Designing a minibinder against a DUF892 family protein

A valine on one of the target's helices, with a glutamate as its neighbour, gives this site its character: a small hydrophobic knob right beside a negative charge. The target is a DUF892 family protein, and the binder is a helical miniprotein of 88 residues. All structures and outcomes described here are computed predictions, and none has been measured in an experiment.

Target sequence: MPGDAMFQRDYIERLIEECARVLSRALELRRGRQLEPALNQVRQAEEELIGPLRRVLERLEPSSAVEVAGAAQLDRVRMYAALLGEEGLIYHAMQNSASAFLCCRRSLELYAALSLARVQLDQAELEQIHVLMGSLDLSELDERYAQELRRLTTGGRGGSR

Starting binder sequence: SVEDERVIAEIRDGIGAYWADKEKNPGISKAAKVAQLAVLRDKAKRGAKKARARLKASPTASTRSEYETLFRLFKDLTAQIGIVEDEN

Here is the predicted structure of the unmutated complex.
């Protein structure tokens, strides 16, 4: 029924808005060197956000996860990629290189998979991608994801065509 | 082709309906979830078979893309069924 679909979308939108506020707060905490509170908030938001998608996002390669999550869930996946990216930056600030790498890589892989699925990423997402790409070597990613990330970041620079 | 694009859209709409049903009915059984996904998986399989025939007859960027999309949908839905079957 239309009311059921409307209720589901409203819930997801409110959840994403809450996660966006958490993300902004965590970024401020990280910049202020309050790393444990930042990490706790981000990880809690991730848990609340991904719920039924957890196994999909954990077990499938990113492009497959995006496809089976479906169009109605892609904003949820976008917010998850953003939270993972911030988690990676927090771990980097904590000098936890292993966790930083894993989170940054997964964030970039999800962003690339979203772009390959024709999701139009916004300016804030592109800015985060740029920051995250500076924190690892793209050779660590599957080449199709690395190629898409290069396209996304040089497209803004290389728009001379 | 128009038919291949329609089938792709129908499968994607069905994936959306699956998640909406799961959210609305958290107690939905594993068997019911698998059955719902299997309908979509089988549609993707049949669609991929037809799209492959069109690709063979007229190999264009469009026929290739449509076939690859349907084949990927089939594989992805098969993997999702496996994830659901592994749930406790």
């Amino acid at each position: 029924m239309p009311g059921d679909a409307m209720f589901q979308r409203d819930y997801i939108e409110r959840l994403i808005e809450e996660c966006a506020r958490v993300l902004s707060r965590a970024l401020e905490l990280r910049r202020g060197r309050q790393l444990e509170p930042a990490l706790n908030q981000v990880r809690q938001a991730e848990e609340e956000l991904i719920g039924p998608l957890r196994r999909v996002l954990e077990r499938l390669e990113p492009s497959s996860a995006v496809e089976v999550a479906g169009a109605a869930q892609l904003d949820r996946v976008r917010m998850y990629a953003a939270l993972l990216g911030e988690e990676g930056l927090i771990y980097h600030a904590m000098q936890n290189s292993a966790s930083a790498f894993l989170c940054c890589r997964r964030s970039l892989e999800l962003y690339a998979a979203l772009s390959l699925a024709r999701v139009q990423l916004d300016q804030a997402e592109l800015e985060q991608i740029h920051v995250l790409m500076g924190s690892l070597d793209l050779s660590e990613l599957d080449e199709r994801y690395a190629q898409e990330l290069r396209r996304l970041t040089t497209g803004g620079r290389g728009g001379s065509r | 082709s128009v038919e291949d694009e329609r089938v792709i859209a129908e499968i994607r709409d069905g994936i959306g309906a699956y998640w909406a049903d799961k959210e609305k009915n958290p107690g939905i059984s594993k068997a019911a979830k698998v059955a719902q996904l299997a309908v979509l998986r089988d549609k993707a399989k049949r669609g991929a078979k037809k799209a492959r025939a069109r690709l063979k007859a007229s190999p264009t960027a469009s026929t290739r893309s449509e076939y690859e999309t349907l084949f990927r949908l089939f594989k992805d839905l098969t993997a999702q069924i496996g994830i659901v079957e592994d749930e406790n």

The starting binder meets the target with helices 1 and 3. Its Ile15, Asp76 and Gln80 gather around that valine, target Val68, and Asp76 also hydrogen-bonds to target Ser64. Binder Trp19 lies against target Pro52, Leu53, Val56 and Ala69 and hydrogen-bonds to the backbone at Val68 and Ala69. Binder Leu73 leans on target Glu67, and binder Ile83 on target Arg55, Arg59 and Leu60. Salt bridges join binder Arg12, Glu23 and Lys24 to target Glu67, Arg76 and Asp4, respectively. Every mutation is in the binder, and each mutant is made from and compared with the best design so far, called the reference.

All told, the I15S/E23W/Q80F mutant is predicted to bind the target more weakly. In the reference, binder Ile15 and Gln80 rest on target Val68, while binder Glu23 touches target Gln8 and pairs with Arg76. The mutant has no reliable pose, so its contacts cannot be read. Serine offers less hydrophobic surface, tryptophan cannot keep the salt bridge, and phenylalanine needs more room; any of these could contribute. The starting design remains the reference.

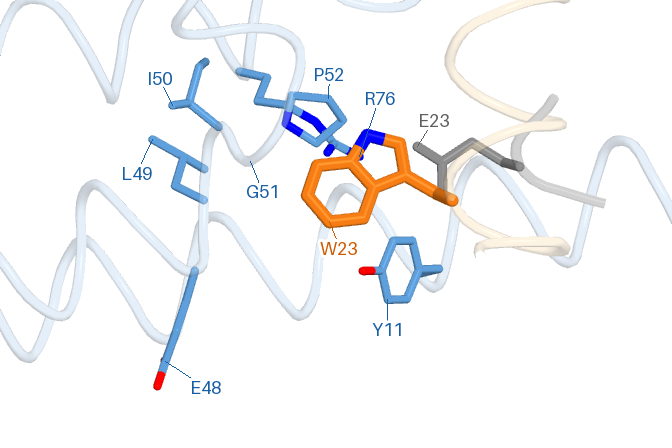
The E23W mutation, with the old side chain in gray, the new one in orange and target residues, including Tyr11, Pro52 and Arg76, in blue. The close-ups each come from a single predicted structure, whose polar contacts are dashed; the discussion ignores those that don't recur across predictions.

The I28R/A79L/Q80L mutant seems, in the model, to bind far more strongly than the reference. Binder Ala79 only grazes target Leu60, whereas Leu79 packs against it. Binder Leu80 keeps the contact with target Val68 but replaces a polar amide with hydrocarbon, plausibly a better partner for valine. Binder position 28, in a loop, makes no lasting contact before or after. Elsewhere, binder Arg72 gains a salt bridge to target Glu67, and binder Asp76 now presses against that same glutamate despite their like charges. The leucines are the likelier source of the gain, though this mutant cannot apportion it. All three mutations are carried forward.

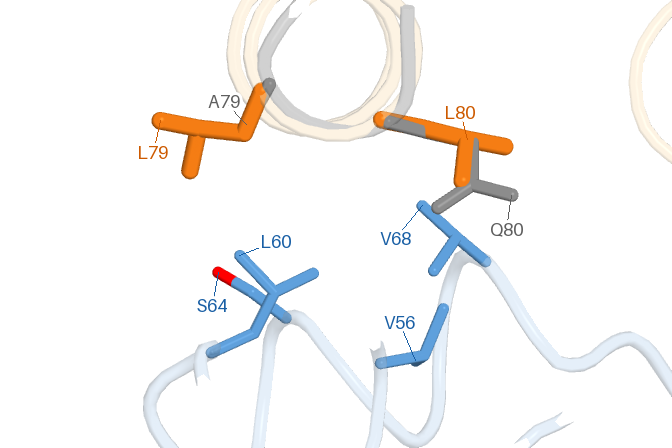
Q80L and A79L beside target Val56, Leu60, Ser64 and Val68.

For R12I/L77M/D86E, the computed verdict is strongly destabilizing for binding. Binder Arg12 pairs with target Glu67 in the reference, while binder Leu77 and Asp86 only brush target Val68 and Arg59, respectively. The mutant cannot be placed with confidence. Losing the arginine's charge is one possible cause, but the other changes could also disturb how helix 3 sits. The reference stands.

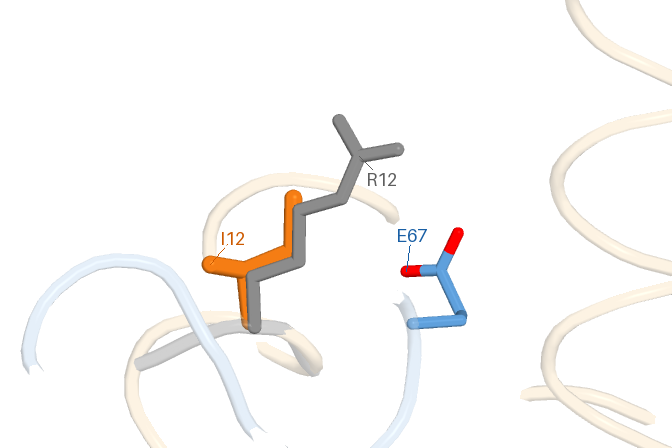
R12I near target Glu67, with the mutant overlaid on the reference pose.

Overall, L79I/L80N is expected to bind much more weakly. The binder leucines it replaces cover target Leu60 and Val68, and no dependable pose emerges for the mutant. Asparagine would put a short polar group against the valine, and isoleucine, branched close to the backbone, suits a helix less well than leucine. Both may cost something, and neither is kept.

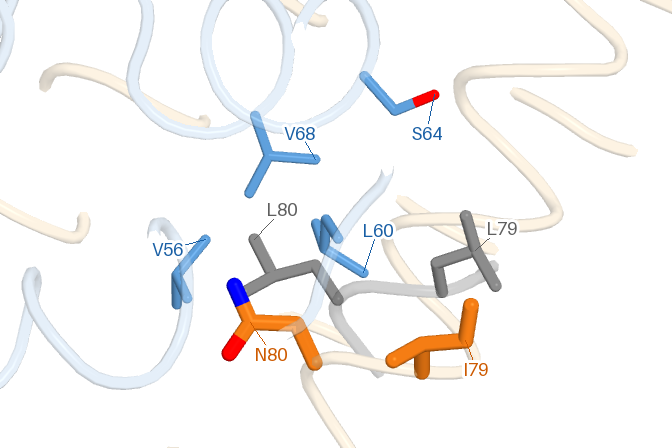
L79I and L80N with target Val56, Leu60, Ser64 and Val68.

It appears from the prediction that W19M/L79Y binds far less strongly than the reference. Binder Trp19 spans target Pro52, Leu53 and Val56 and hydrogen-bonds to the Val68 backbone. Methionine has neither the broad ring nor its NH donor, and tyrosine may be too bulky where binder Leu79 meets target Leu60. With the mutant's placement uncertain, either explanation remains an inference. The pair is dropped.

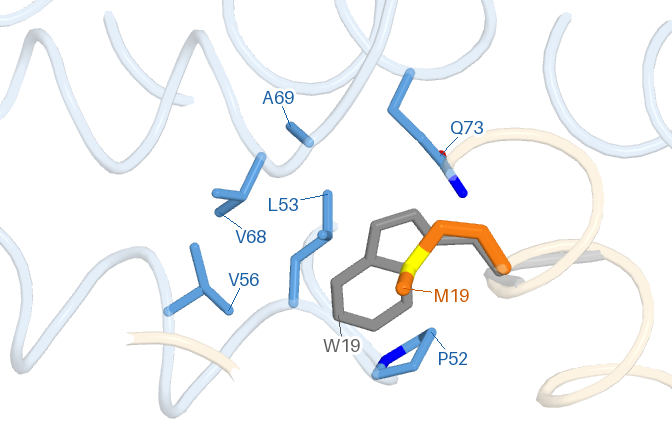
W19M overlaid on the reference pose, among target Pro52, Leu53, Val56, Val68, Ala69 and Gln73.

The change R12K/I15M/R72E is modelled as strongly destabilizing for binding. In the reference, binder Arg12 and Arg72 both pair with target Glu67, and binder Ile15 sits on target Val68. Glutamate at binder position 72 might ease the repulsion from nearby target Arg144, but it would also face Glu67 with a like charge. That reversal is a reasonable suspect, although there is no trustworthy pose to check and the other mutations may share the cost. The reference is unchanged.

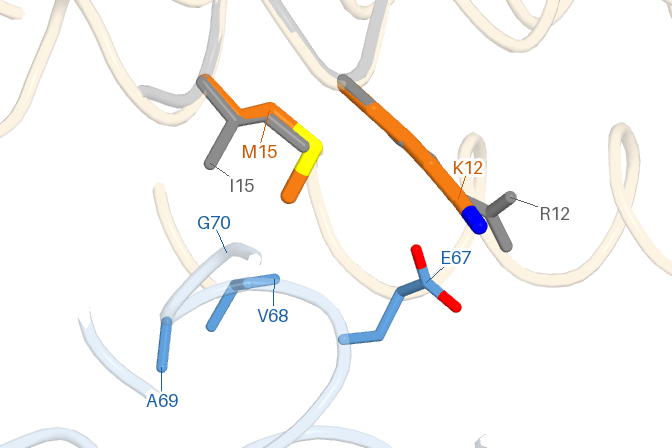
I15M and R12K overlaid on the reference pose, next to target Glu67, Val68, Ala69 and Gly70.

Taken together, R12S/I15E/D76Y gives much weaker predicted binding. It removes the binder arginine that pairs with target Glu67, puts a charge where isoleucine meets target Val68, and swaps the small hydrogen-bond partner of target Ser64 for a large ring. Each could plausibly disrupt this short stretch of the interface, and the model finds no convincing arrangement for the complex. None is retained.

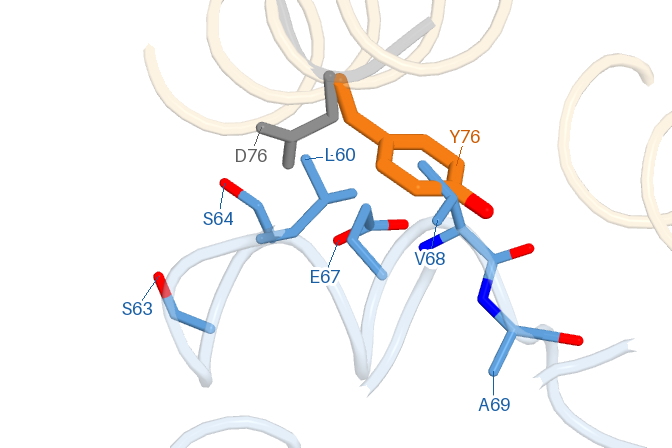
D76Y overlaid on the reference pose, with target residues including Ser64, Glu67 and Val68.

The R12K/E23F mutant seems, by prediction, to bind about as strongly as the reference. Binder Lys12 does not hold the arginine's bridge to target Glu67. Binder Phe23 gives up the bridge to target Arg76 and instead lies against Pro52, Leu53, Gln73 and Arg76. Binder Trp19 and Lys22 gain packing on target Ala69 and Pro52, respectively, and a backbone hydrogen bond links binder Asp86 to target Arg55. The new contacts may offset the lost bridges, or those bridges may be worth little. The reference stays.

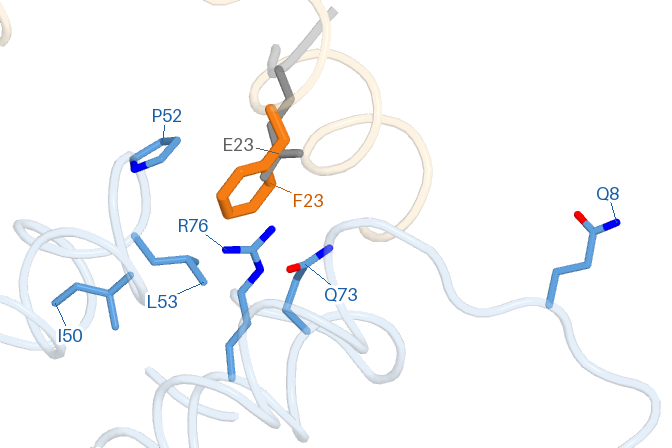
E23F among target Gln8, Ile50, Pro52, Leu53, Gln73 and Arg76.

For D76N, the computed verdict is stabilizing for binding. Binder Asp76 hydrogen-bonds to target Ser64 but holds its negative charge close to target Glu67. Asparagine is nearly the same size, is neutral and can donate a hydrogen bond, so it keeps the bond to Ser64 and adds one to Glu67. Turning a repulsion into an attraction probably explains the gain. Binder Trp19 also picks up target Ala69, and binder Arg72 settles against Glu67. Binder Arg12 loses its salt bridge, a further sign that this pairing is dispensable. D76N joins the reference.

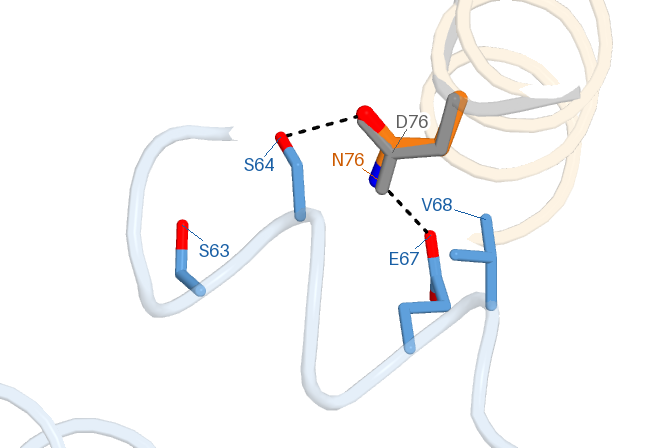
D76N beside target Ser63, Ser64, Glu67 and Val68.

All told, K22V/I83V is predicted to bind more strongly. Binder Lys22 scarcely reaches target Pro52, while Val22 sits against its ring, a natural hydrophobic match. Binder Val83 keeps the isoleucine's contacts with target Arg55 and Leu60 but lets go of Val56, and binder Glu23 gains packing on target Tyr11 and Pro52. A closer fit around the proline may be responsible, though the two mutations are not tested apart. Both are carried forward.

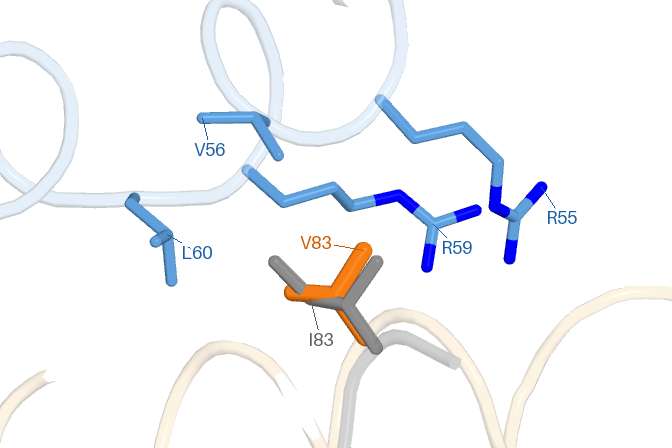
I83V with target Arg55, Val56, Arg59 and Leu60.

In the model, S58K appears to bind about as strongly as the reference. Binder position 58 lies in a loop, where neither serine nor lysine makes a persistent contact with the target, so the added charge presumably has nothing to act on. It is not adopted.

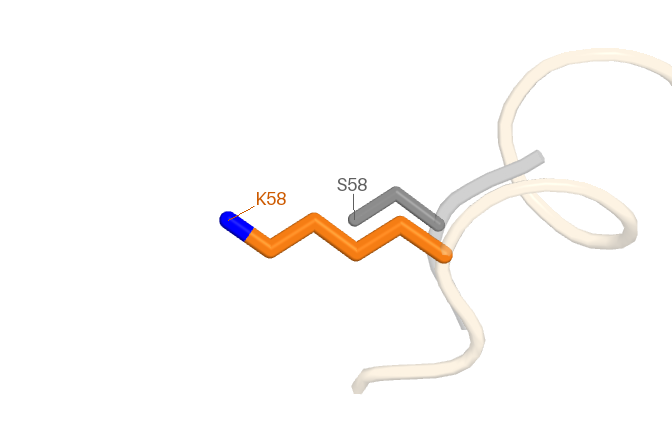
S58K, with no target residue near enough to be drawn.

The single change L79I is computed to be destabilizing for binding. In the current reference, binder Leu79 only skims target Leu60 and Ser64, and Ile79 actually makes firmer contact with Leu60. The contacts therefore do not explain the loss. Isoleucine's branching near the backbone may sit poorly in helix 3. Leucine stays.

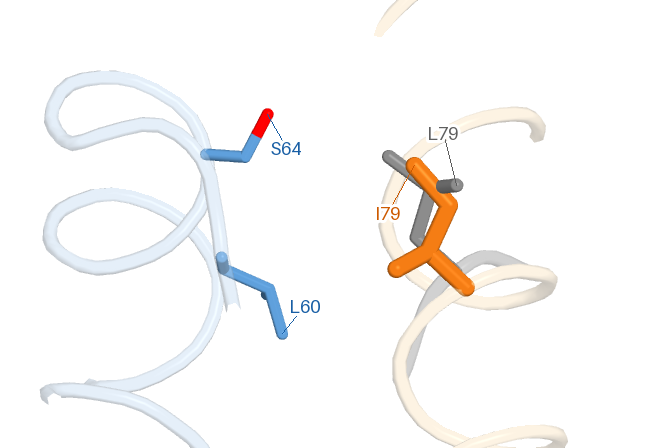
L79I next to target Leu60 and Ser64.

On balance, N76H/E87L is expected to bind far more weakly. Binder His76 keeps the hydrogen bond to target Ser64 and touches Glu67 and Val68 as well, but it loses the asparagine's hydrogen bond to Glu67. Binder Leu87, in a loop, rests on target Arg55 as the glutamate does. Binder Leu80 gains contact with target Val56, while binder Glu23 slips off target Pro52. The larger ring may be exchanging a well-placed polar bond for crowding. The reference is kept.

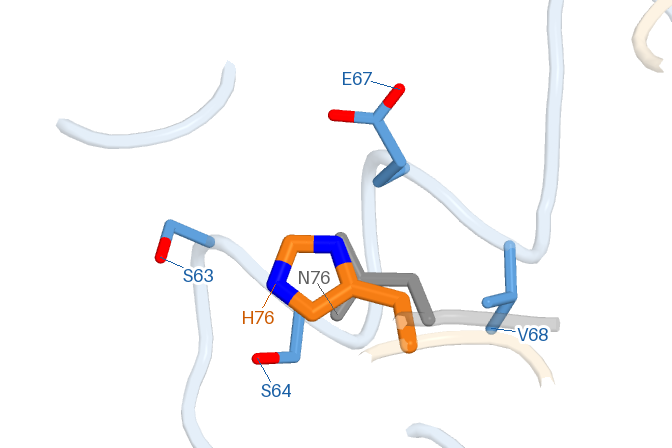
N76H beside target Ser63, Ser64, Glu67 and Val68.

On its own, E87L seems in the prediction to bind about as strongly as the reference. Either side chain lies against target Arg55, and added contacts from binder Ile15 to target Val68 and from binder Val83 to target Arg59 bring no evident benefit. This points to His76 as the main liability in the preceding mutant. E87L is not carried forward.

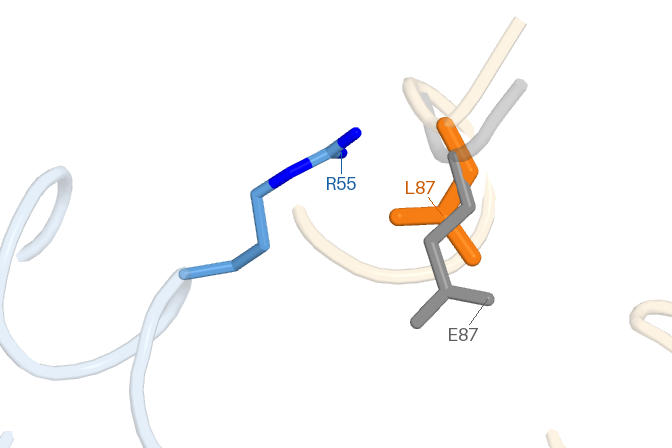
E87L alongside target Arg55.

For L79A, the modelled verdict is neutral for binding. Alanine, like leucine here, only brushes target Leu60. Binder Ile15 gains contact with target Val68, and binder Glu87 loses its contact with target Arg55. Since alanine and leucine both favor helices and fare alike while isoleucine fares worse, backbone preference may matter more than bulk at this position. The result also suggests that Q80L drives much of the earlier large gain, although the background has changed since. The reference keeps Leu79.

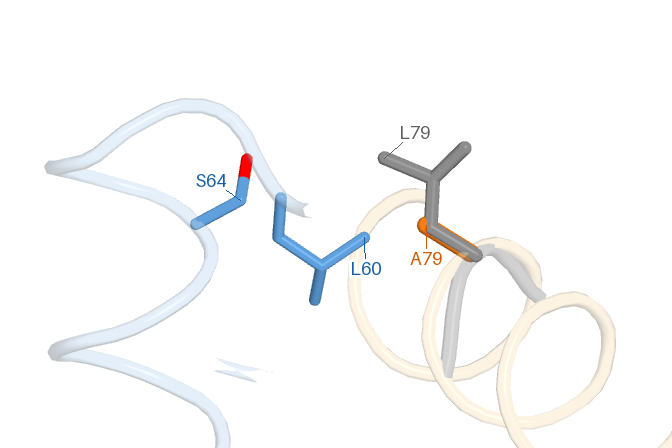
L79A next to target Leu60 and Ser64.

The best design overall is the one reached with K22V/I83V, which differs from the start by K22V/I28R/D76N/A79L/Q80L/I83V. It is predicted to bind far more strongly than the starting design, and its interface is modelled with confidence.

Final binder sequence: SVEDERVIAEIRDGIGAYWADVEKNPGRSKAAKVAQLAVLRDKAKRGAKKARARLKASPTASTRSEYETLFRLFKNLTLLIGVVEDEN

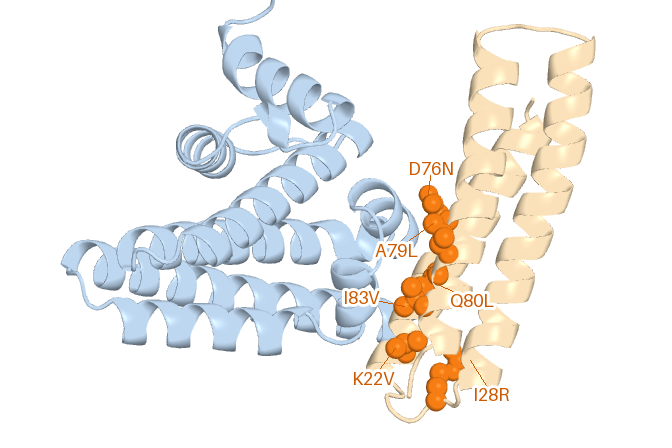
The whole final complex, with the target in pale blue, the binder in pale orange and the side chains that differ from the start as orange spheres.

The predictions favor a binder that covers the target's hydrophobic patch and matches its polar rim closely. On binder helix 1, that means Trp19 across target Pro52, Leu53, Val56 and Ala69, with its hydrogen bond to the Val68 backbone, and probably a small hydrophobe such as binder Val22 against the proline. Binder Glu23 and Lys24 complement target Arg76 and Asp4, though an aromatic at position 23 appears tolerable in at least one combination. On binder helix 3, the predictions favor leucine at 80 against target Val68, a compact hydrophobe at 83 against target Arg55 and Leu60, and a small neutral amide at 76 that bonds to both target Ser64 and Glu67, with binder Arg72 and Leu73 also meeting that glutamate. Binder position 79 accepts leucine or alanine, and loop positions 58 and 87 are indifferent to the changes tried. The predictions argue against a negative charge or a bulky ring at 76 and against isoleucine at 79. More tentatively, because these come only in combination, they argue against replacing binder Trp19, reversing the charge at 72, or putting polar side chains at 15 or 80 opposite target Val68.